# Side-chain requirements of a nanobody against a PaaI family thioesterase

The target is a PaaI family thioesterase from Halobacteriales, or possibly one domain of it: MTDANHEFLASHDHLRDLGIELEAQDEGRVRATLAHRDRLTNPGTDSIQGGVVATLLDHAAGAALRTTLEDPLSTPHASTDLNVSYLRPADDDLTAEATVLRVGGSMGVVRVAVTAGKGADERVVAEGRVTLHISRG

The starting binder is a nanobody (VHH) of 118 residues: QVQLQESGGGLVQAGGSLRLSCTTSGFTGIIFIISWFRQAPGEEREFVGRILLSVSSSRYADSVKGRFTISRDNAKNTFYLQMNSLKTEDTAVYYCAALATDGDGYYWGQGTQVTVSS

This is the structural model for those sequences.
Amino acid sequence: MTDANHEFLASHDHLRDLGIELEAQDEGRVRATLAHRDRLTNPGTDSIQGGVVATLLDHAAGAALRTTLEDPLSTPHASTDLNVSYLRPADDDLTAEATVLRVGGSMGVVRVAVTAGKGADERVVAEGRVTLHISRG
Amino acid sequence: QVQLQESGGGLVQAGGSLRLSCTTSGFTGIIFIISWFRQAPGEEREFVGRILLSVSSSRYADSVKGRFTISRDNAKNTFYLQMNSLKTEDTAVYYCAALATDGDGYYWGQGTQVTVSS
């Protein structure tokens, strides 16, 4: 089976430019990563700019939804609401973990948590909920 | 007052199983992460695994992957570390720890001793 999430990522230049990668996926669940780089930070800080964090979060949500769709590259879908709470500075490599809460005929809801660091240093830097519209032909 | 209390440690033969419990109380904020760490005598504290609660996502250190599982009960006050196929190198004090909205870092339990004999 062609992997729709890897194809989606490969076809979106801005996601590739940010360094967003897919680390793991399963039905209704995705883990995506973004390596910390100085060019992504707010000037004068080590904190990745909030819009970049939101981009990673939204990408992870869409990817999680796509794992629940039978033909995701042929089923139009788009985020209609992106709600992000920024909790701590994003001052290390980021991991976004997304879980689909609900998929209906025309709508999906996905919860995402974004962490910085690993192991004992891991912190939740953002949490969000994404609502997506699904056009099922 | 925030408290984490581990229980379920003890002596077990290699190849055996043991389930540790971690009971949380006194948190006024939201717990984001429950983690398990371990420390053998004379060694640094080592990450074992964690569960990211909002999305129910678990990750494990390579040394325990496939053998250890983190879970929670339906009441959401107790978390478990199920340890299967135990090896003598799993001998350590095991700590549960929580990362929550109202702290700057992990809150730690007191630890429980696990001893795996050959």
């Amino acid at each position: 089976m062609t992997d729709a999430n890897h194809e989606f990522l490969a076809s979106h230049d801005h996601l590739r430019d940010l360094g967003i990668e897919l680390e793991a996926q399963d039905e209704g669940r995705v883990r995506a990563t973004l390596a910390h780089r100085d060019r992504l930070t707010n000037p004068g800080t080590d904190s990745i700019q909030g819009g970049v964090v939101a981009t990673l979060l939204d990408h992870a949500a869409g990817a999680a939804l796509r794992t629940t769709l039978e033909d995701p590259l042929s089923t139009p879908h788009a985020s209609t609401d992106l709600n992000v709470s920024y909790l701590r500075p994003a001052d290390d490599d980021l991991t976004a973990e997304a879980t689909v809460l609900r998929v209906g005929g025309s709508m999906g809801v996905v919860r995402v948590a974004v962490t910085a660091g690993k192991g004992a240093d891991e912190r939740v830097v953002a949490e969000g909920r994404v609502t997506l519209h699904i056009s099922r032909g | 007052q925030v408290q984490l209390q581990e229980s379920g440690g003890g002596l077990v033969q290699a190849g055996g199983s043991l389930r540790l419990s971690c009971t949380t109380s006194g948190f006024t904020g939201i717990i984001f992460i429950i983690s398990w760490f371990r420390q053998a005598p004379g060694e640094e504290r080592e990450f074992v695994g964690r569960i990211l609660l909002s999305v129910s996502s678990s990750r494990y250190a390579d040394s325990v992957k496939g053998r250890f599982t983190i879970s929670r009960d339906n009441a959401k006050n107790t978390f478990y570390l199920q340890m299967n196929s135990l090896k003598t190198e799993d001998t350590a004090v095991y700590y549960c720890a929580a990362l929550a909205t109202d702290g700057d870092g992990y809150y730690w339990g007191q630890g429980t001793q696990v001893t795996v004999s050959s």

The site spans a set of target strands and nearby loops. The binder's CDR2 lies against the strands, meeting charged target residues such as R29, E97 and E127 and a patch around V112 and A113. CDR1 rests on target L87 and V124, CDR3 reaches target R88, and framework residues F37 and F47 cover target A120 and G119.

All structures and outcomes here are computed, and none comes from an assay. Numbering is sequential along each chain and follows no antibody scheme. Each variant is made from, and compared with, the best design so far, called the working design.

## 1. S56I

With S56I in place, the binder is predicted to bind more loosely. In CDR2, S56 makes a backbone hydrogen bond to target R29. Isoleucine could in principle keep this bond, but the variant cannot be placed reliably on the target, so the cause remains open.

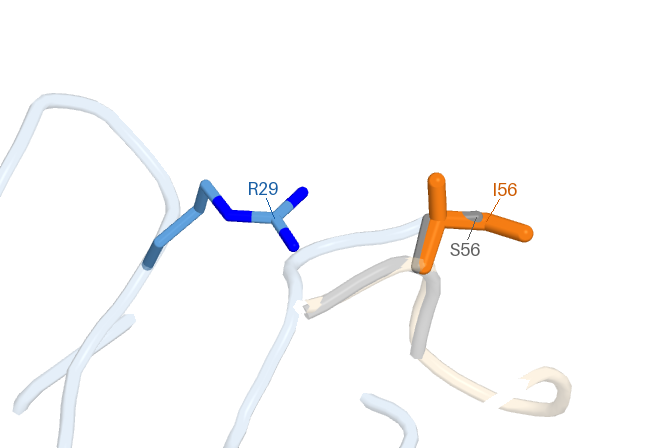
S56I beside target R29, with the old side chain in gray, the new one in orange and the target in blue. Each close-up shows one of several predicted models, with close polar atoms joined by dashes; the text goes by what most predictions agree on, which may be fewer bonds.

## 2. Y106F

After Y106F, the modelled binder holds the target more loosely than the working design does. Y106, in CDR3, only grazes target A120, and phenylalanine removes just its hydroxyl. No dependable complex emerges, and so faint a contact does not explain the loss.

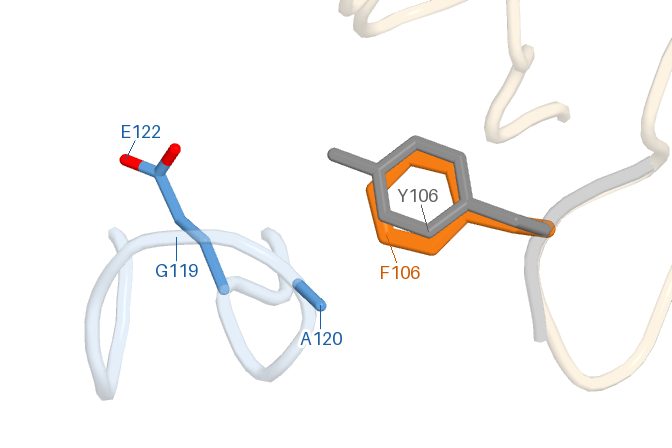
Y106F laid onto the earlier design's pose, with target G119, A120 and E122.

## 3. R59Y

For R59Y, the predicted outcome is a loss of affinity. R59, in CDR2, forms a salt bridge with target E23 and lies against target R31, despite the like charges of R31 and nearby K118. The variant's binding geometry is uncertain, but losing the bridge may cost more than a neutral tyrosine saves in repulsion.

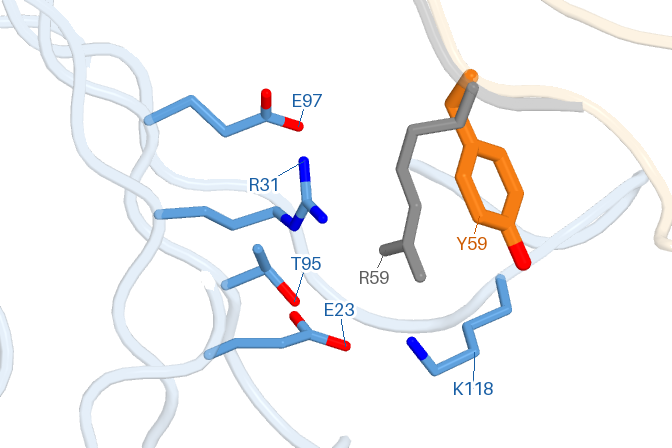
R59Y laid onto the earlier design's pose, with target E23, R31 and K118.

## 4. S54Y

S54Y seems to hurt predicted binding. The small CDR2 serine hydrogen-bonds to target E127. Tyrosine also carries a hydroxyl, but at the end of a bulky ring that probably cannot present it in the same place. No trustworthy pose is available to confirm this.

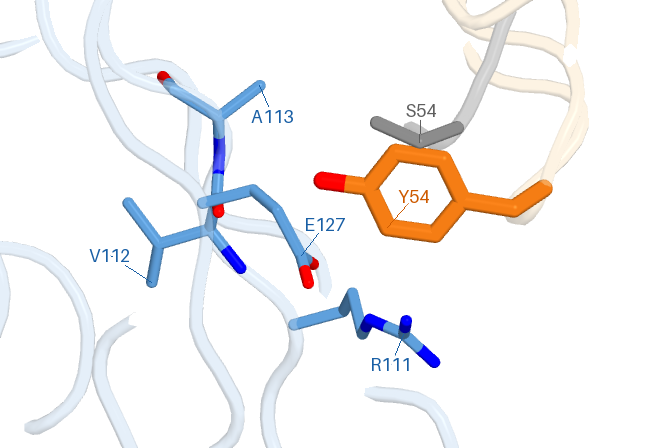
S54Y with target R111, V112, A113 and E127.

## 5. G103N

Following G103N, the binder is expected to bind more strongly. G103, in CDR3, hardly reaches target R88, whereas N103 makes a backbone hydrogen bond to it. Binder D104 also gains a salt bridge with R88, while binder V55 loses its packing against target T99. Replacing a flexible glycine may settle the loop in a shape that suits the arginine. G103N joins the working design.

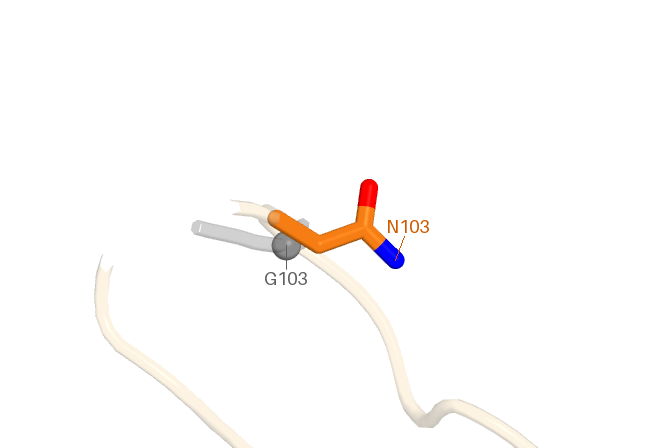
G103N, with no target residue close enough to be drawn.

## 6. R59D

Once R59D is introduced, the binder is predicted to bind far more loosely. In the current model, binder R59 lies against target R31, although its bridge to target E23 is absent. Aspartate might seem a better partner for R31, yet it yields no reliable complex. Taken with R59Y, this suggests that arginine's reach, or its charge near the acidic E23, matters more than the local repulsion.

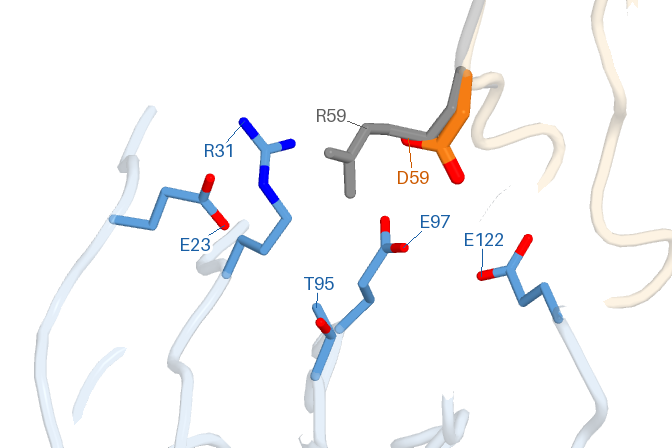
R59D laid onto the earlier design's pose, with target E23, R31, E97 and E122.

## 7. S56F

After S56F, the binder's computed hold on the target is looser than the working design's. The backbone hydrogen bond to target R29 survives, and the ring adds no contact, so the contacts leave the loss unexplained. Since isoleucine also fares worse, this CDR2 position may prefer a small or polar residue.

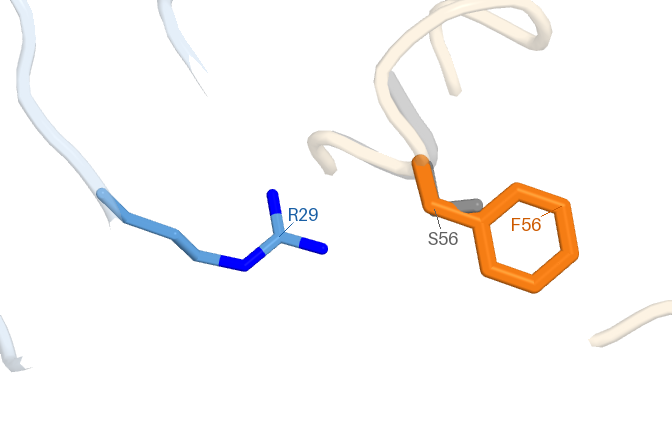
S56F beside target R29.

## 8. S54P

The prediction for S54P is a large loss of affinity. Proline lacks the hydroxyl that binder S54 offers to target E127, and it also removes a backbone NH and restricts the loop's shape. Any of these could disturb CDR2, but the variant's position on the target is unresolved.

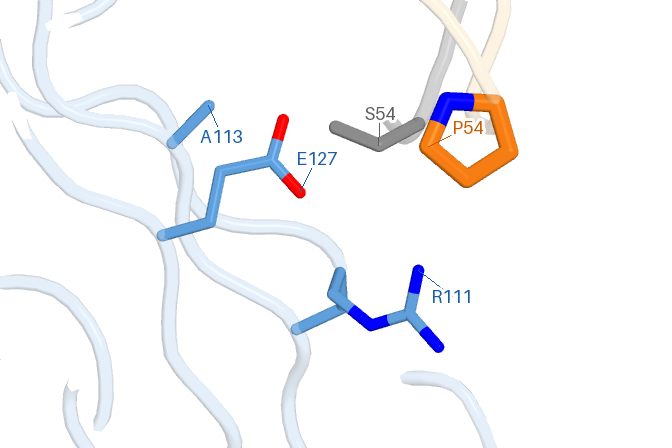
S54P laid onto the earlier design's pose, with target R111, A113 and E127.

## 9. F32L

F32L appears to help binding in the model. In CDR1, F32 contacts target L87, V124 and E127. Leucine keeps the hydrophobic partners, L87 and V124, and no longer touches the glutamate. A smaller aliphatic side chain may fit this patch without crowding a charged group that also bonds to binder S54. F32L is carried forward alongside G103N.

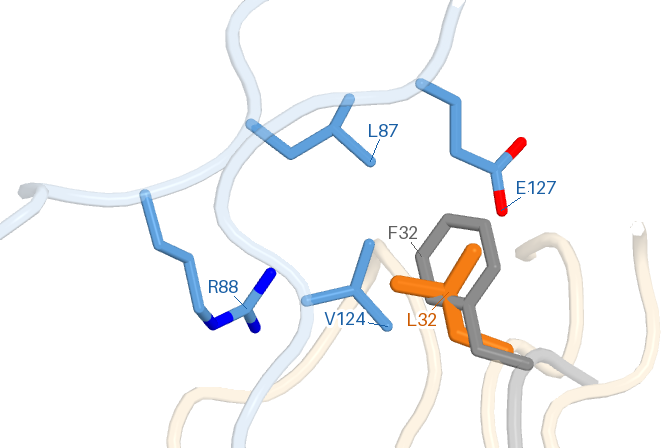
F32L with target L87, R88, V124 and E127.

## 10. R50K

Following R50K, predicted binding is much weaker. R50, in CDR2, forms salt bridges with target E97 and E122, and lysine keeps only the latter. Binder L32, F47 and L52 also lose their packing against target L87, G119 and T115, respectively, and new contacts from binder F37, S57 and L99 do not compensate. Since the charge is unchanged, the likely requirement is arginine's broad guanidinium group, which can span both glutamates.

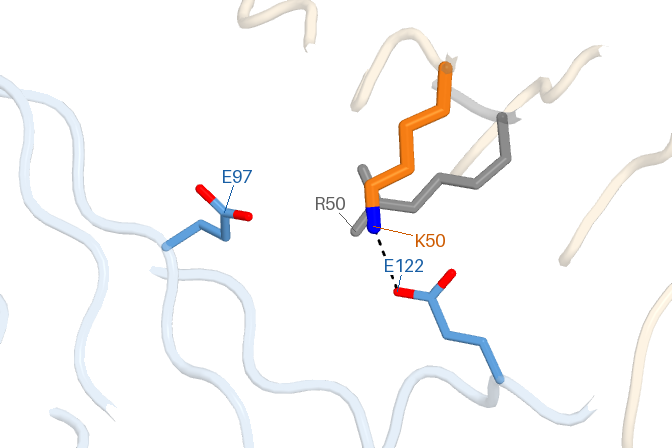
R50K with target E97 and E122.

## 11. D104E

With D104E in place, the binder is predicted to bind about as before. D104, in CDR3, forms a salt bridge with target R88, whereas the longer glutamate only brushes that residue. The bridge may contribute little, as is common for ion pairs that compete with water. The working design keeps D104.

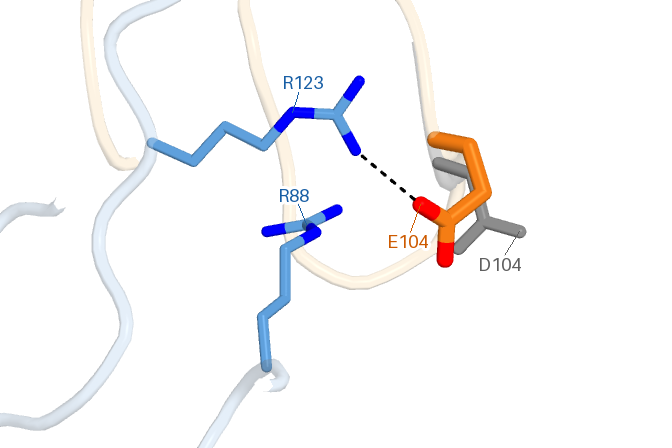
D104E with target R88 and R123.

## 12. D104P

After D104P, the modelled binder holds on about as tightly as the working design does. Proline removes the charge altogether and leaves only marginal contact with target R88. This again suggests that the salt bridge is dispensable, and that the benefit of G103N may lie elsewhere. The mutation is not retained.

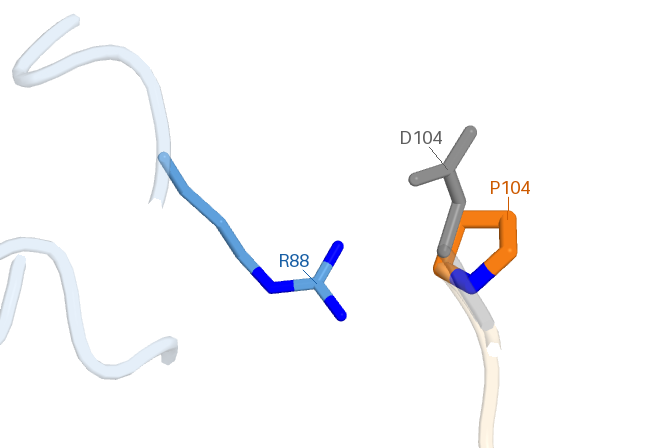
D104P beside target R88.

## 13. Y106F

For Y106F, now on the F32L/G103N background, the predicted outcome is a loss of affinity. Phenylalanine packs against target A120, which tyrosine scarcely meets, and binder I33 gains contact with target E122. However, binder R59 loses its salt bridge with target E23. Removing the hydroxyl is thus unfavorable in both backgrounds, perhaps through an indirect effect on how the binder sits.

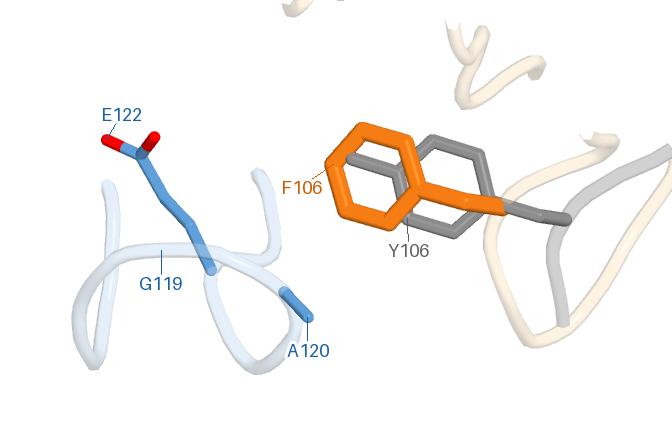
Y106F with target G119, A120 and E122.

## 14. L99Q

L99Q seems not to matter for predicted binding. Binder L99, in CDR3, only skims target E122 and R123. Glutamine hydrogen-bonds to target R88 and the backbone of target E122 and V124, and packs against R88 and R123. Binder Y106 also gains a bond to the E122 backbone. These new bonds may merely repay the cost of stripping water from polar groups. The working design keeps leucine.

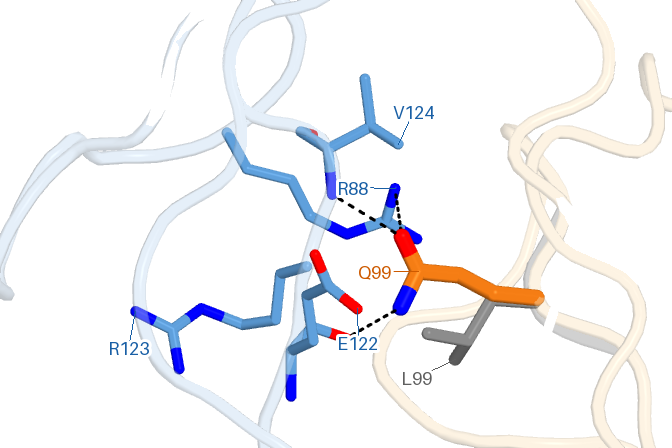
L99Q with target R88, E122, R123 and V124.

## 15. Y106T

Following Y106T, the binder is expected to bind more weakly. Tyrosine's light touch on target A120 gives way to no persistent contact, while binder R50 gains packing against target E122. These changes explain little. Because neither a bare ring nor a short hydroxyl-bearing side chain substitutes, the whole tyrosine may help support CDR3.

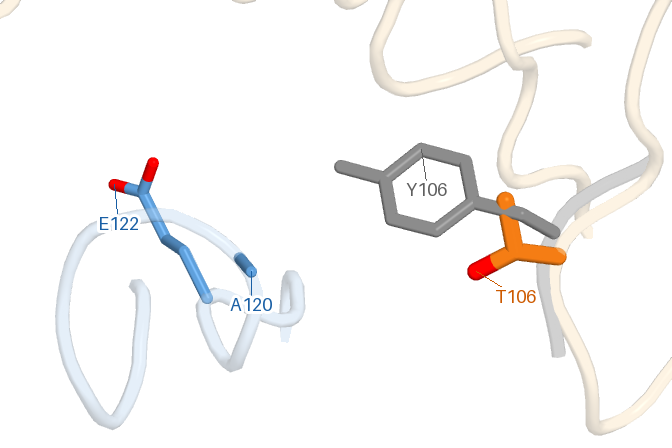
Y106T with target A120 and E122.

## 16. V55D

Once V55D is introduced, computed binding becomes far looser. V55, in CDR2, makes backbone hydrogen bonds to target R29 and T99 and nestles against target R111, V112 and A113. The aspartate variant has no well-defined placement. Burying a carboxylate where a nonpolar side chain sat is probably costly, even with arginines nearby.

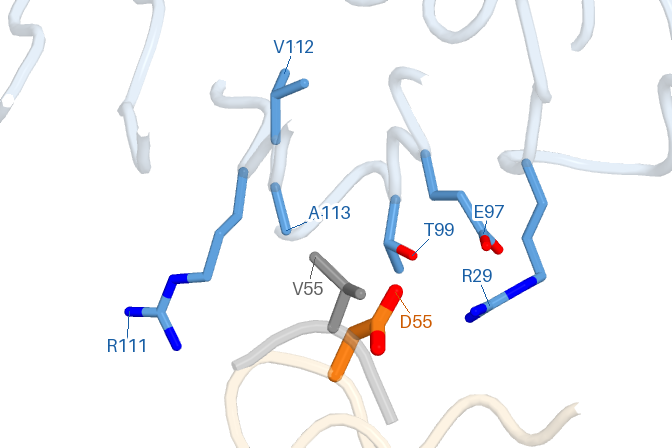
V55D laid onto the earlier design's pose, with target R29, T99, R111, V112 and A113.

## 17. S57I

After S57I, the binder is predicted to hold the target far more loosely than the working design does. S57, in CDR2, hydrogen-bonds to target E97, whereas isoleucine merely presses against E97 and target R29. Binder V55 also loses its backbone bond to R29, and binder R59 its bridge to target E23. The added bulk plausibly shifts the loop while depriving the glutamate of a polar partner.

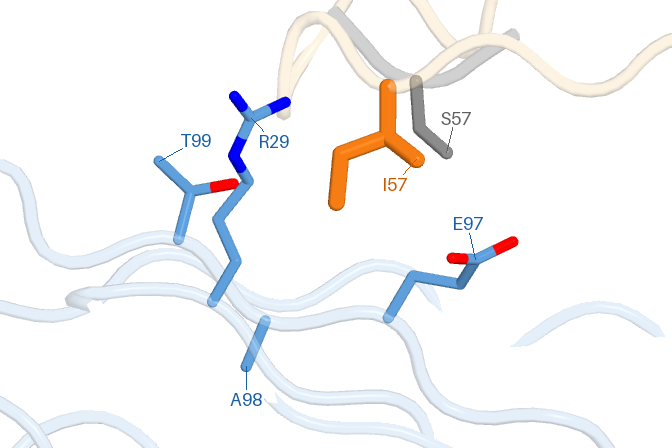
S57I with target R29, E97, A98 and T99.

## 18. V55I

The predicted outcome of V55I is a loss of affinity. Isoleucine keeps the backbone bond to target R29 and the packing against target R111 and A113. It loses the bond to target T99 and the contact with target V112, and touches target E97 instead. Even one extra methylene group appears to exceed the room available at this CDR2 position.

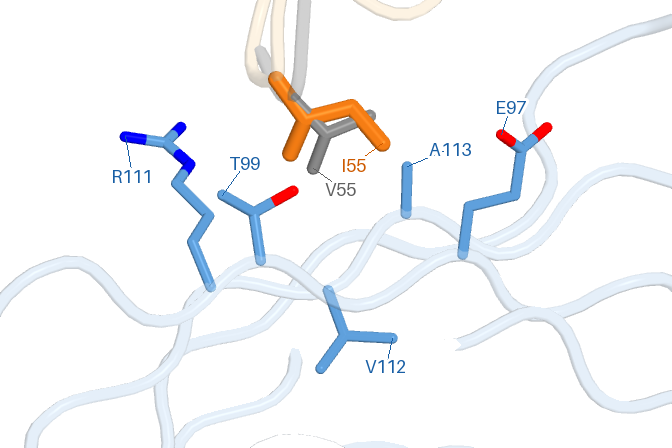
V55I with target E97, T99, R111, V112 and A113.

## The resulting design and what the target favors

The best design overall is F32L/G103N: QVQLQESGGGLVQAGGSLRLSCTTSGFTGIILIISWFRQAPGEEREFVGRILLSVSSSRYADSVKGRFTISRDNAKNTFYLQMNSLKTEDTAVYYCAALATDNDGYYWGQGTQVTVSS

It ranks far above the start in predicted binding, and its interface is modelled with moderate confidence.

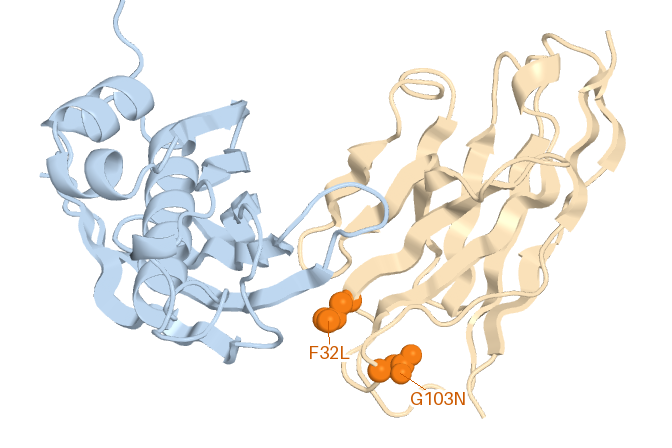
The whole final complex, with the target in pale blue, the binder in pale orange and the side chains changed by F32L/G103N as orange spheres.

The predictions favor a binder whose CDR2 closely matches the target strands. They call for arginine at position 50 to span target E97 and E122, serines at 54 and 57 to bond with target E127 and E97, and a compact valine at 55 against target R111, V112 and A113. Serine at 56 and arginine at 59 also outperform the replacements tried.

Elsewhere in the binder, the predictions favor leucine over phenylalanine at 32, against target L87 and V124, and asparagine over glycine at 103, near target R88. Tyrosine is preferred at 106 despite its sparse contact. Positions 99 and 104 tolerate the substitutions tested, so gaining or losing a polar contact there need not change predicted affinity.

The changes to avoid, on this computed evidence, lie mostly in CDR2: added bulk at 54 to 57, proline at 54, negative charge at 55 or 59, and even the seemingly conservative R50K and V55I.